User: What surface does this minibinder cover on its target, a peptidyl-prolyl cis-trans isomerase from the Patescibacteria group?

Target: MEAITDGQFDELKSEPIIPSSLGIEILVPGSGEAVKIGDRVKVNYSGSFLDGEEFDSNWNKGNPFIFPGGAGYVIKGWDFGLIGMRVGEKRKLTVPPELGYGVTGTPGGLIPPNATLVFEVELLGINNQ

Starting binder: LKVRSRVVREGNIYSFQVRVERDEEEEDEEEDFEELFELAKEAIREEIEKLADVLSDEDLIRIYNSLEEPGNLKVIGSSGGRVSFLLQVRVQ

Computed backbone of the complex, before any changes:
Amino acid sequence: MEAITDGQFDELKSEPIIPSSLGIEILVPGSGEAVKIGDRVKVNYSGSFLDGEEFDSNWNKGNPFIFPGGAGYVIKGWDFGLIGMRVGEKRKLTVPPELGYGVTGTPGGLIPPNATLVFEVELLGINNQ
Amino acid sequence: LKVRSRVVREGNIYSFQVRVERDEEEEDEEEDFEELFELAKEAIREEIEKLADVLSDEDLIRIYNSLEEPGNLKVIGSSGGRVSFLLQVRVQ
């Protein structure tokens, strides 16, 4: 965390800050309660590179991914990008490397160094609802 | 549950990969993500122990500390009834 002046920090103490480098586009709106930090979320997703090549997906496989959102179990782009989703919502997340896998990428180069990642994420449920 | 793990070194980066898979016969069991996460952490601890003769004590401690720091061990894939985890640590 970079140093921030005393006044700025006080003004932000009650609100989470979504990094401006994270691209968030709502493709399909949802309804109901919004995802909060720590909620157990149930999602379908696909991940691709900027050129459209898919590297991962659980669409149409019958095994939605369920995990605590905003809790550090997934890349930062997801920890920030899923907050506020409502059931039925689909988002496109454009995740810069610093919110994804960084300068390292993943072993064997499936995700190369400094990759920007594009995810489409559909929220199917919150806390078994 | 089946747990598979591997370690990859690329330069000064150690990458610990763990895949946790459900057996086909257990499709109807309720998933507990935290249980899967803890299985992955234990698998990585076992991989670290295999490196005790290869790495300095300082580097081993660095990897252990990284594993325990919230936010460092992350999901990298979740398809086909399996969840994959990755920890990456730069050593000296």
């Amino acid at each position: 965390m970079e140093a921030i002046t005393d006044g700025q920090f006080d003004e932000l103490k009650s609100e989470p800050i979504i990094p401006s480098s994270l691209g968030i586009e709502i493709l399909v709106p949802g309804s109901g309660e919004a995802v909060k930090i720590g909620d157990r979320v149930k999602v379908n997703y696909s991940g691709s590179f900027l050129d459209g090549e898919e590297f991962d997906s659980n669409w149409n496989k019958g095994n939605p991914f369920i995990f605590p959102g905003g809790a550090g179990y997934v890349i930062k782009g997801w920890d920030f990008g899923l907050i506020g989703m409502r059931v039925g919502e689909k988002r496109k997340l454009t995740v810069p490397p610093e919110l994804g896998y960084g300068v390292t990428g993943t072993p064997g180069g499936l995700i190369p160094p400094n990759a920007t990642l594009v995810f489409e994420v559909e929220l199917l449920g919150i806390n078994n609802q | 549950l089946k747990v598979r793990s591997r370690v990859v070194r690329e330069g000064n980066i150690y990458s610990f990969q763990v895949r946790v898979e459900r057996d086909e016969e257990e499709e109807d069991e309720e998933e507990d993500f935290e249980e899967l996460f803890e299985l992955a952490k234990e698998a990585i601890r076992e991989e670290i122990e295999k490196l005790a003769d290869v790495l300095s004590d300082e580097d081993l401690i660095r990897i252990y500390n990284s594993l325990e720091e919230p936010g460092n061990l992350k999901v990298i894939g979740s398809s086909g009834g399996r969840v994959s985890f990755l920890l990456q640590v730069r050593v000296q």

Model: It covers a largely hydrophobic patch formed by target F65, F67, P68, Y73, V74 and I75, and reaches past Y101 to the target loop around P107. All structures and outcomes discussed here are computational predictions, untested by experiment.

User: The first trial is F33W. What does that phenylalanine touch, and what happens?

Model: From the binder's first helix, F33 rests against target F65, F67, P68 and Y73. The modelled interface deteriorates sharply. No reliable pose emerges, suggesting that tryptophan is too bulky here.

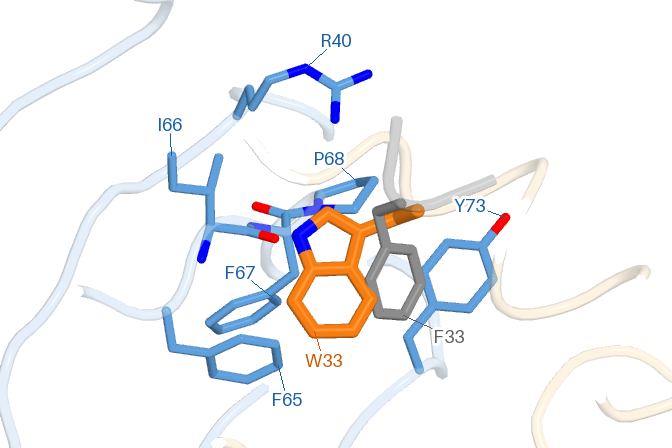
F33W overlaid on the earlier pose, with the old side chain gray, the new one orange, and target residues including F65, F67 and Y73 blue. Each close-up shows one of several predicted models, with close polar atoms joined by dashes; the description keeps to bonds found in a majority of the models.

User: What about F33L, at the same site?

Model: Again the modelled interface deteriorates greatly. Leucine keeps target F65 and F67 and gains a backbone hydrogen bond to I66, but loses P68 and Y73 as the binder shifts. It probably cannot fill the space as the ring does.

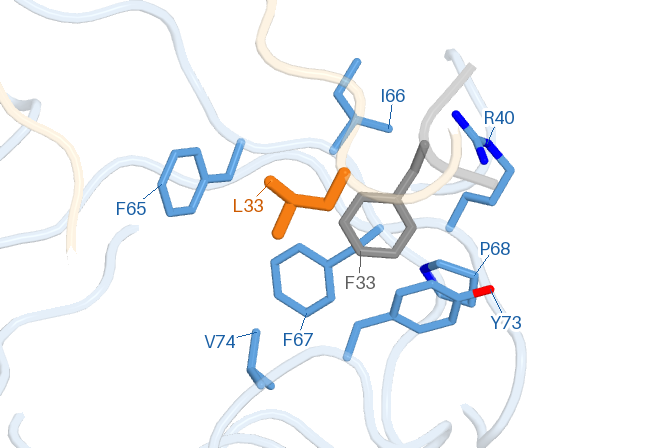
F33L beside target F65, I66, F67 and Y73.

User: And S78A?

Model: This binder loop serine lies against target F65, its backbone hydrogen-bonded to target Y45. The modelled interface improves, and S78A enters the working design. Alanine keeps both contacts, so the benefit may come from removing a hydroxyl that is costly to bury beside an aromatic ring.

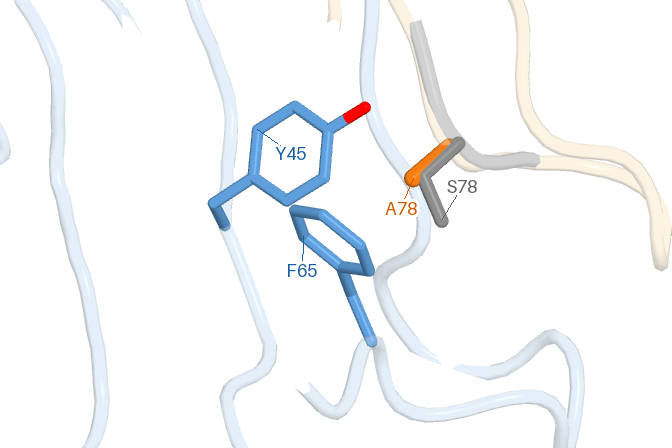
S78A with target Y45 and F65.

User: How does L73I+L86F compare with that?

Model: Binder L73, in a loop, grazes target G72 and Y73, while L86, on the fourth strand, meets target T106 and P107. The modelled interface deteriorates markedly. Isoleucine stays peripheral, phenylalanine keeps only P107, and hydrogen bonds to the target backbone at G105 and G108 disappear. The ring may disturb that loop, though either swap could be responsible.

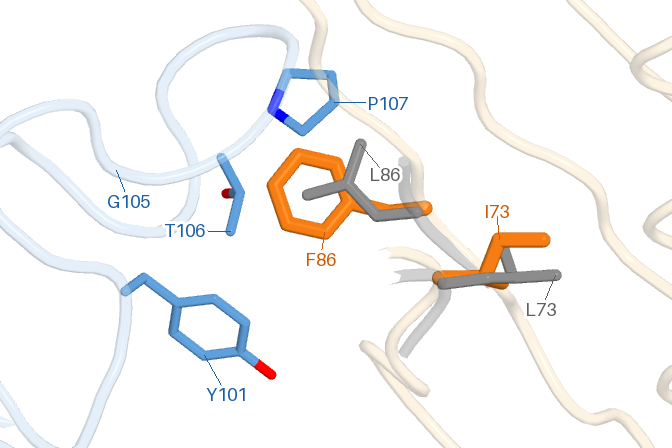
L73I+L86F, with target Y101, T106 and P107.

User: What does L73W do to that glancing contact?

Model: It makes the modelled interface deteriorate severely. Tryptophan still only brushes target G72 and Y73, yet contacts elsewhere with target T106, P107 and G108 are lost. The local contacts don't explain this.

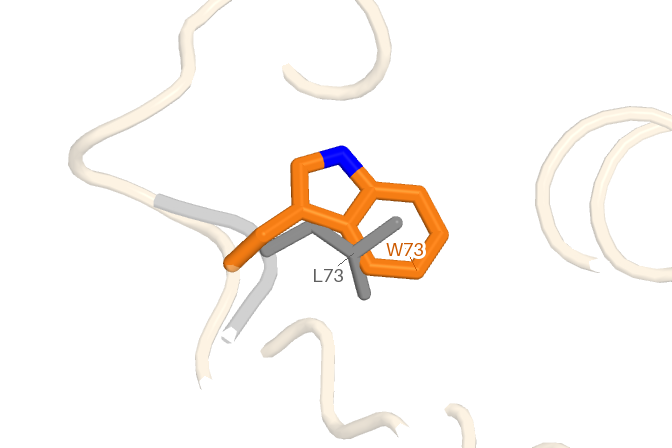
L73W, with no target residue near enough to draw.

User: What happens with S15L?

Model: S15, on the binder's second strand, sits against target P107. A large deterioration of the modelled interface follows. Leucine adds target T104, but binder E10 loses target G108 and binder L86 loses target T106. The extra bulk may displace that loop.

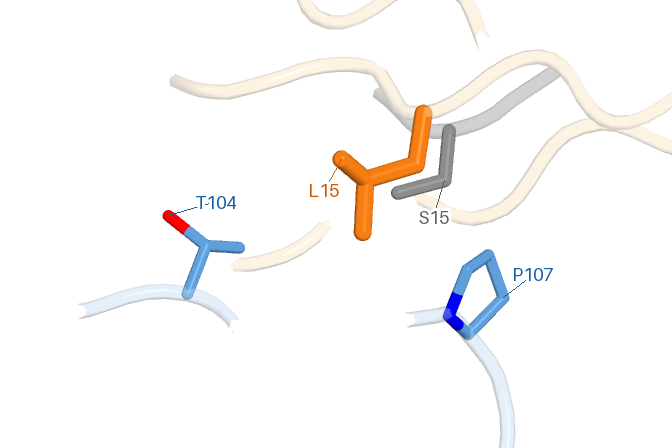
S15L near target T104 and P107.

User: And K74W+S79L?

Model: K74, on the binder's third strand, lies along target V74 and I75; binder loop residue S79 hydrogen-bonds to target D56 and touches N58. The modelled interface deteriorates heavily. Tryptophan adds target Y73 and Y101, while leucine trades serine's partners for target K61. Losing the polar bond may outweigh the added packing, but the swaps aren't separated.

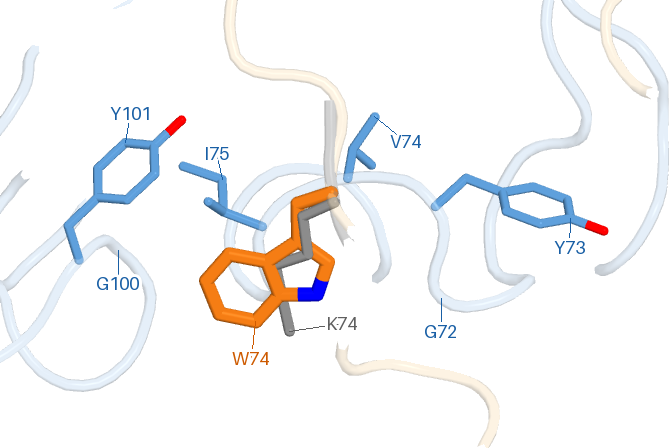
K74W among target Y73, V74, I75 and Y101.

User: How does A78K+G81L fare?

Model: Binder A78 contacts target Y45 and F65, and nearby G81 skims target N63. Here the modelled interface deteriorates drastically, leaving no dependable pose. Lysine may crowd a tight site, or the binder loop may need glycine's flexibility.

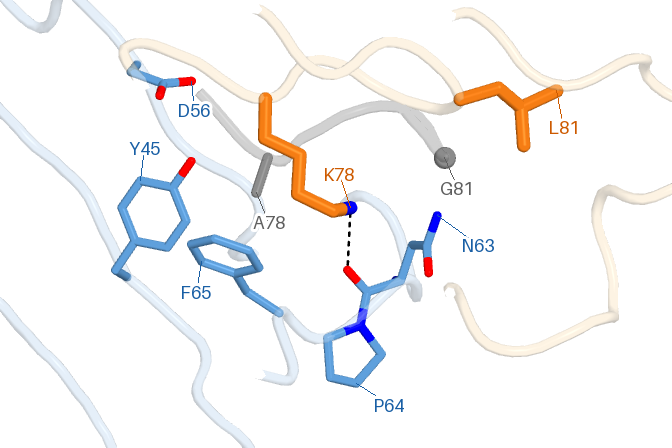
A78K+G81L with target Y45, N63 and F65.

User: What about F33W+G81E?

Model: Binder F33 occupies the aromatic patch, and G81 lies at the edge by target N63. The modelled interface deteriorates steeply, and the binder cannot be placed with confidence. F33W did this alone, so little can be inferred about the glutamate.

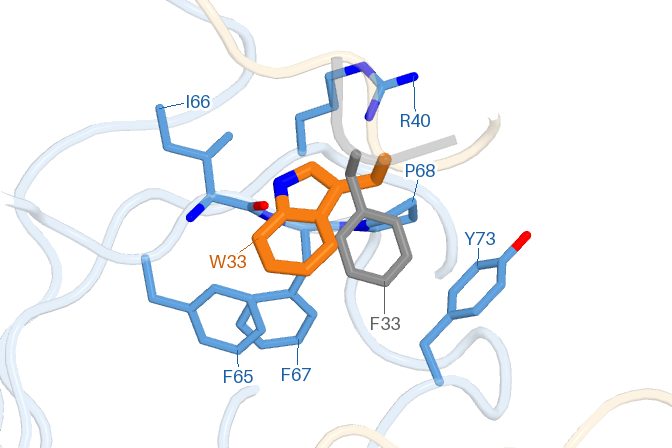
F33W overlaid on the earlier pose, by target F65, F67 and Y73.

User: And F37M+L86T?

Model: F37, on the binder's first helix, leans on target Y73, and binder L86 on target T106 and P107. With this pair the modelled interface deteriorates substantially. Methionine retains Y73, but threonine loses T106, and the bond to target G108 goes too. Threonine may be too short to support that loop, although its effect isn't isolated.

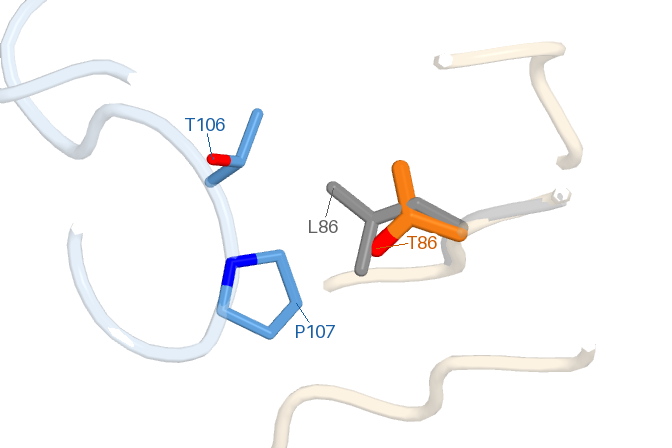
L86T beside target T106 and P107.

User: What comes of F33Y+E34R?

Model: Next to binder F33 and its aromatic partners, E34 forms a salt bridge with target R40. The modelled interface deteriorates severely, with no trustworthy pose. A buried hydroxyl and repulsion between arginines are both plausible causes.

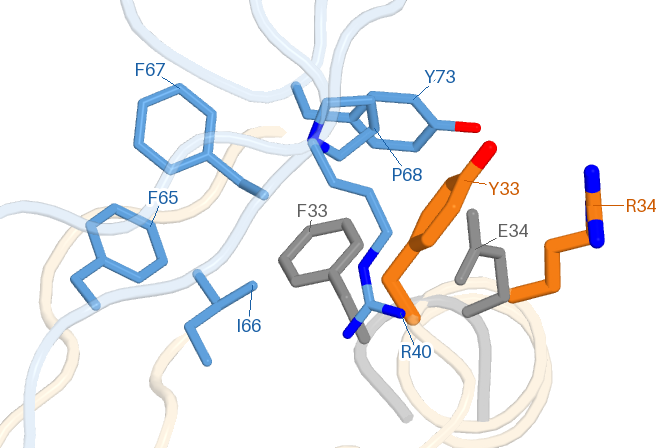
F33Y+E34R with target R40, F65 and Y73.

User: What about N65E?

Model: N65, on the binder's second helix, has no lasting contact with the target. The modelled interface is essentially unchanged, and the swap is not kept. Glutamate finds no partner either, which probably explains the indifference.

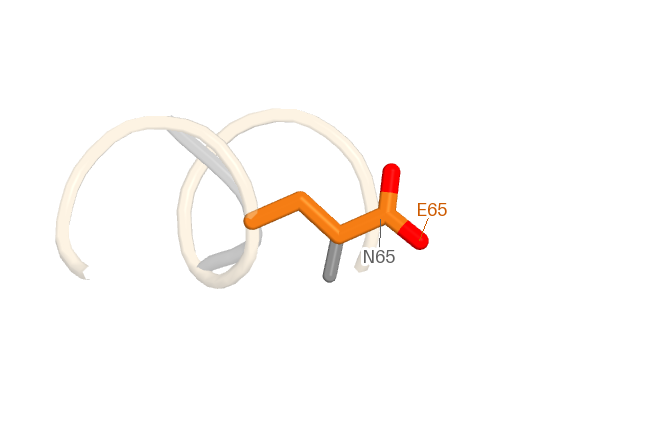
N65E, with no target residue within drawing range.

User: And V75F?

Model: V75, on the binder's third strand, nestles against target F65 and V74 and pairs backbone to backbone with target Y73. The modelled interface deteriorates strongly. Phenylalanine preserves those contacts, but others with target G108 and N58 vanish, perhaps because the ring wedges the surfaces apart.

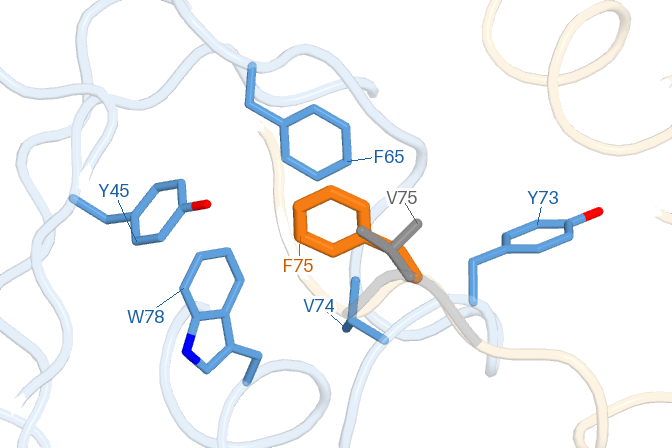
V75F among target F65, Y73, V74 and W78.

User: How does F33L+L86W do?

Model: These binder residues cover the aromatic patch and target T106 and P107, respectively. The modelled interface deteriorates greatly. Tryptophan adds target Y101, but the pose shifts and leucine loses target P68 and Y73. That resembles F33L alone, which may be explanation enough.

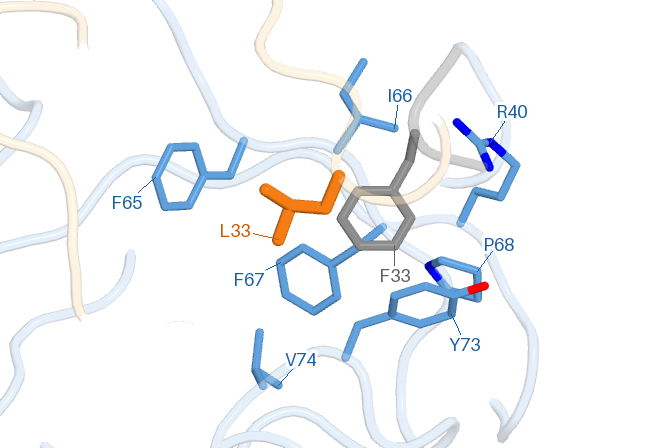
F33L near target F65, F67, P68 and Y73.

User: What does I76H do?

Model: I76, on the binder's third strand, touches target Y101. The modelled interface holds about level, and isoleucine stays. Histidine meets the same tyrosine, suggesting that this contact tolerates some polarity.

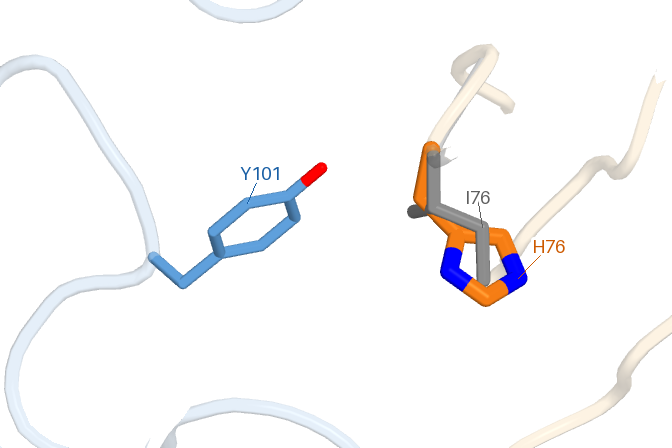
I76H beside target Y101.

User: And E10L?

Model: In the working design, E10 on the first strand hydrogen-bonds to the backbone of target G108. The modelled interface deteriorates sharply. Leucine makes no steady contact, and its inability to accept that bond is the likely reason.

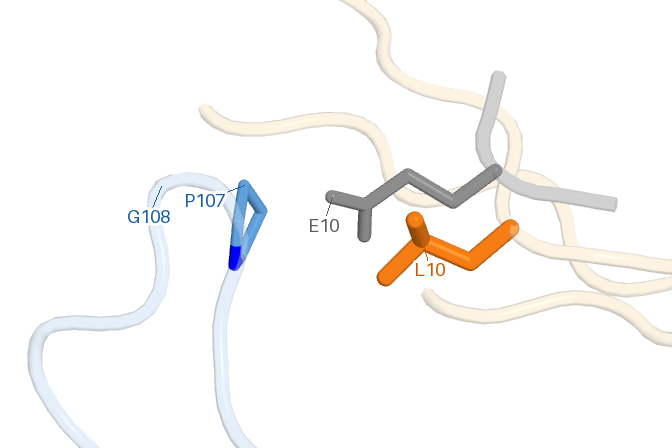
E10L with target P107 and G108.

User: What happens with G71D?

Model: This binder loop glycine only just reaches target G72. Little changes in the modelled interface, so glycine remains. Aspartate settles against G72, and binder K74 hydrogen-bonds to that residue's backbone, but these peripheral additions apparently count for little.

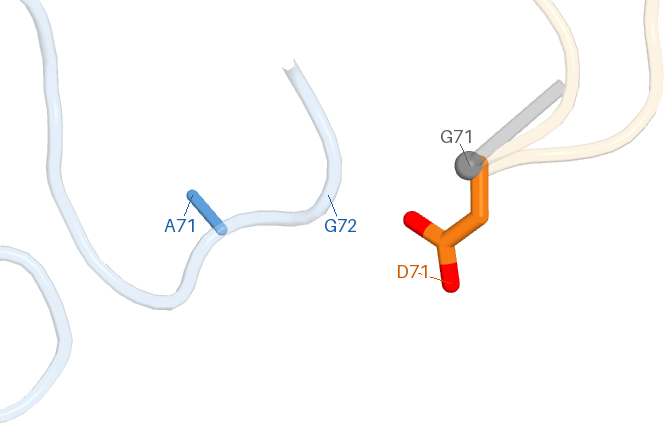
G71D near target A71 and G72.

User: What about F37H?

Model: Binder F37 rests on target Y73. The modelled interface stays much the same, and the swap is left out. Histidine maintains the contact, probably because another flat ring can serve.

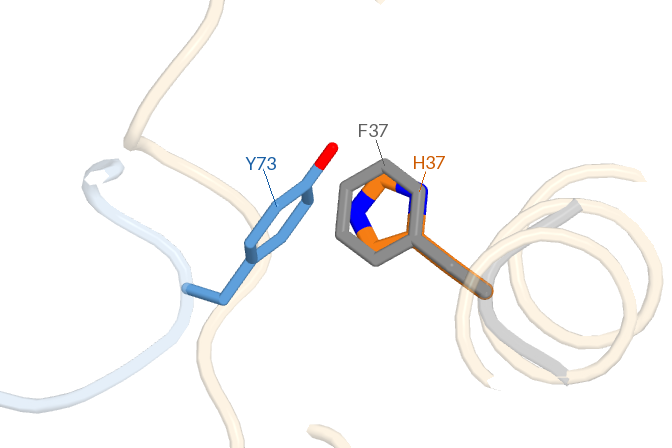
F37H beside target Y73.

User: And E35L+G77S?

Model: E35, on the binder's first helix, has no steady target partner; G77, on its third strand, lightly touches target Y45 and D56. The modelled interface improves, and both swaps join the working design. Serine hydrogen-bonds to target D56, leucine stays out of contact, and binder V75 loses target V74. The new bond is a plausible cause, but neither swap is tried alone.

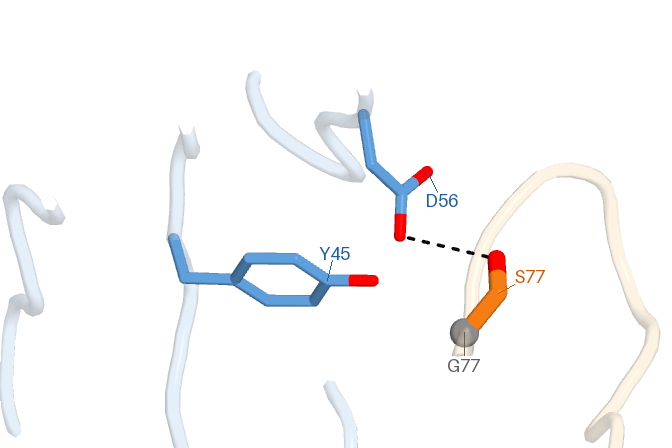
G77S with target Y45 and D56.

User: Which design is best overall?

Model: It carries E35L+G77S+S78A. Its modelled interface improves greatly on the start and is predicted with confidence.

Final binder: LKVRSRVVREGNIYSFQVRVERDEEEEDEEEDFELLFELAKEAIREEIEKLADVLSDEDLIRIYNSLEEPGNLKVISASGGRVSFLLQVRVQ

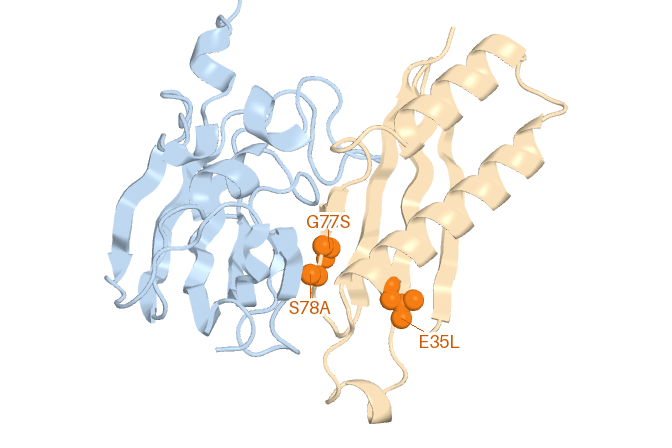
The final complex, with the target pale blue, the binder pale orange and side chains changed from the start as orange spheres.

User: What does this target want from a binder?

Model: The predictions favor phenylalanine at binder position 33 against the aromatic patch, with valine at 75 pairing to the backbone of target Y73. Small binder residues suit the adjoining stretch: alanine at 78 and, less certainly, serines at 77 and 79 bonding to target D56. Along the target loop around P107, they favor binder glutamate at 10, a small residue at 15 and probably leucine at 86. Binder L73 is best retained, as perhaps is E34 opposite target R40, while binder positions 37 and 76 tolerate histidine.

They disfavor resizing binder F33, adding bulk at 15 or 75, and trading hydrogen-bonding side chains for hydrophobic ones. Extra contacts at one position tend not to help when others are lost elsewhere.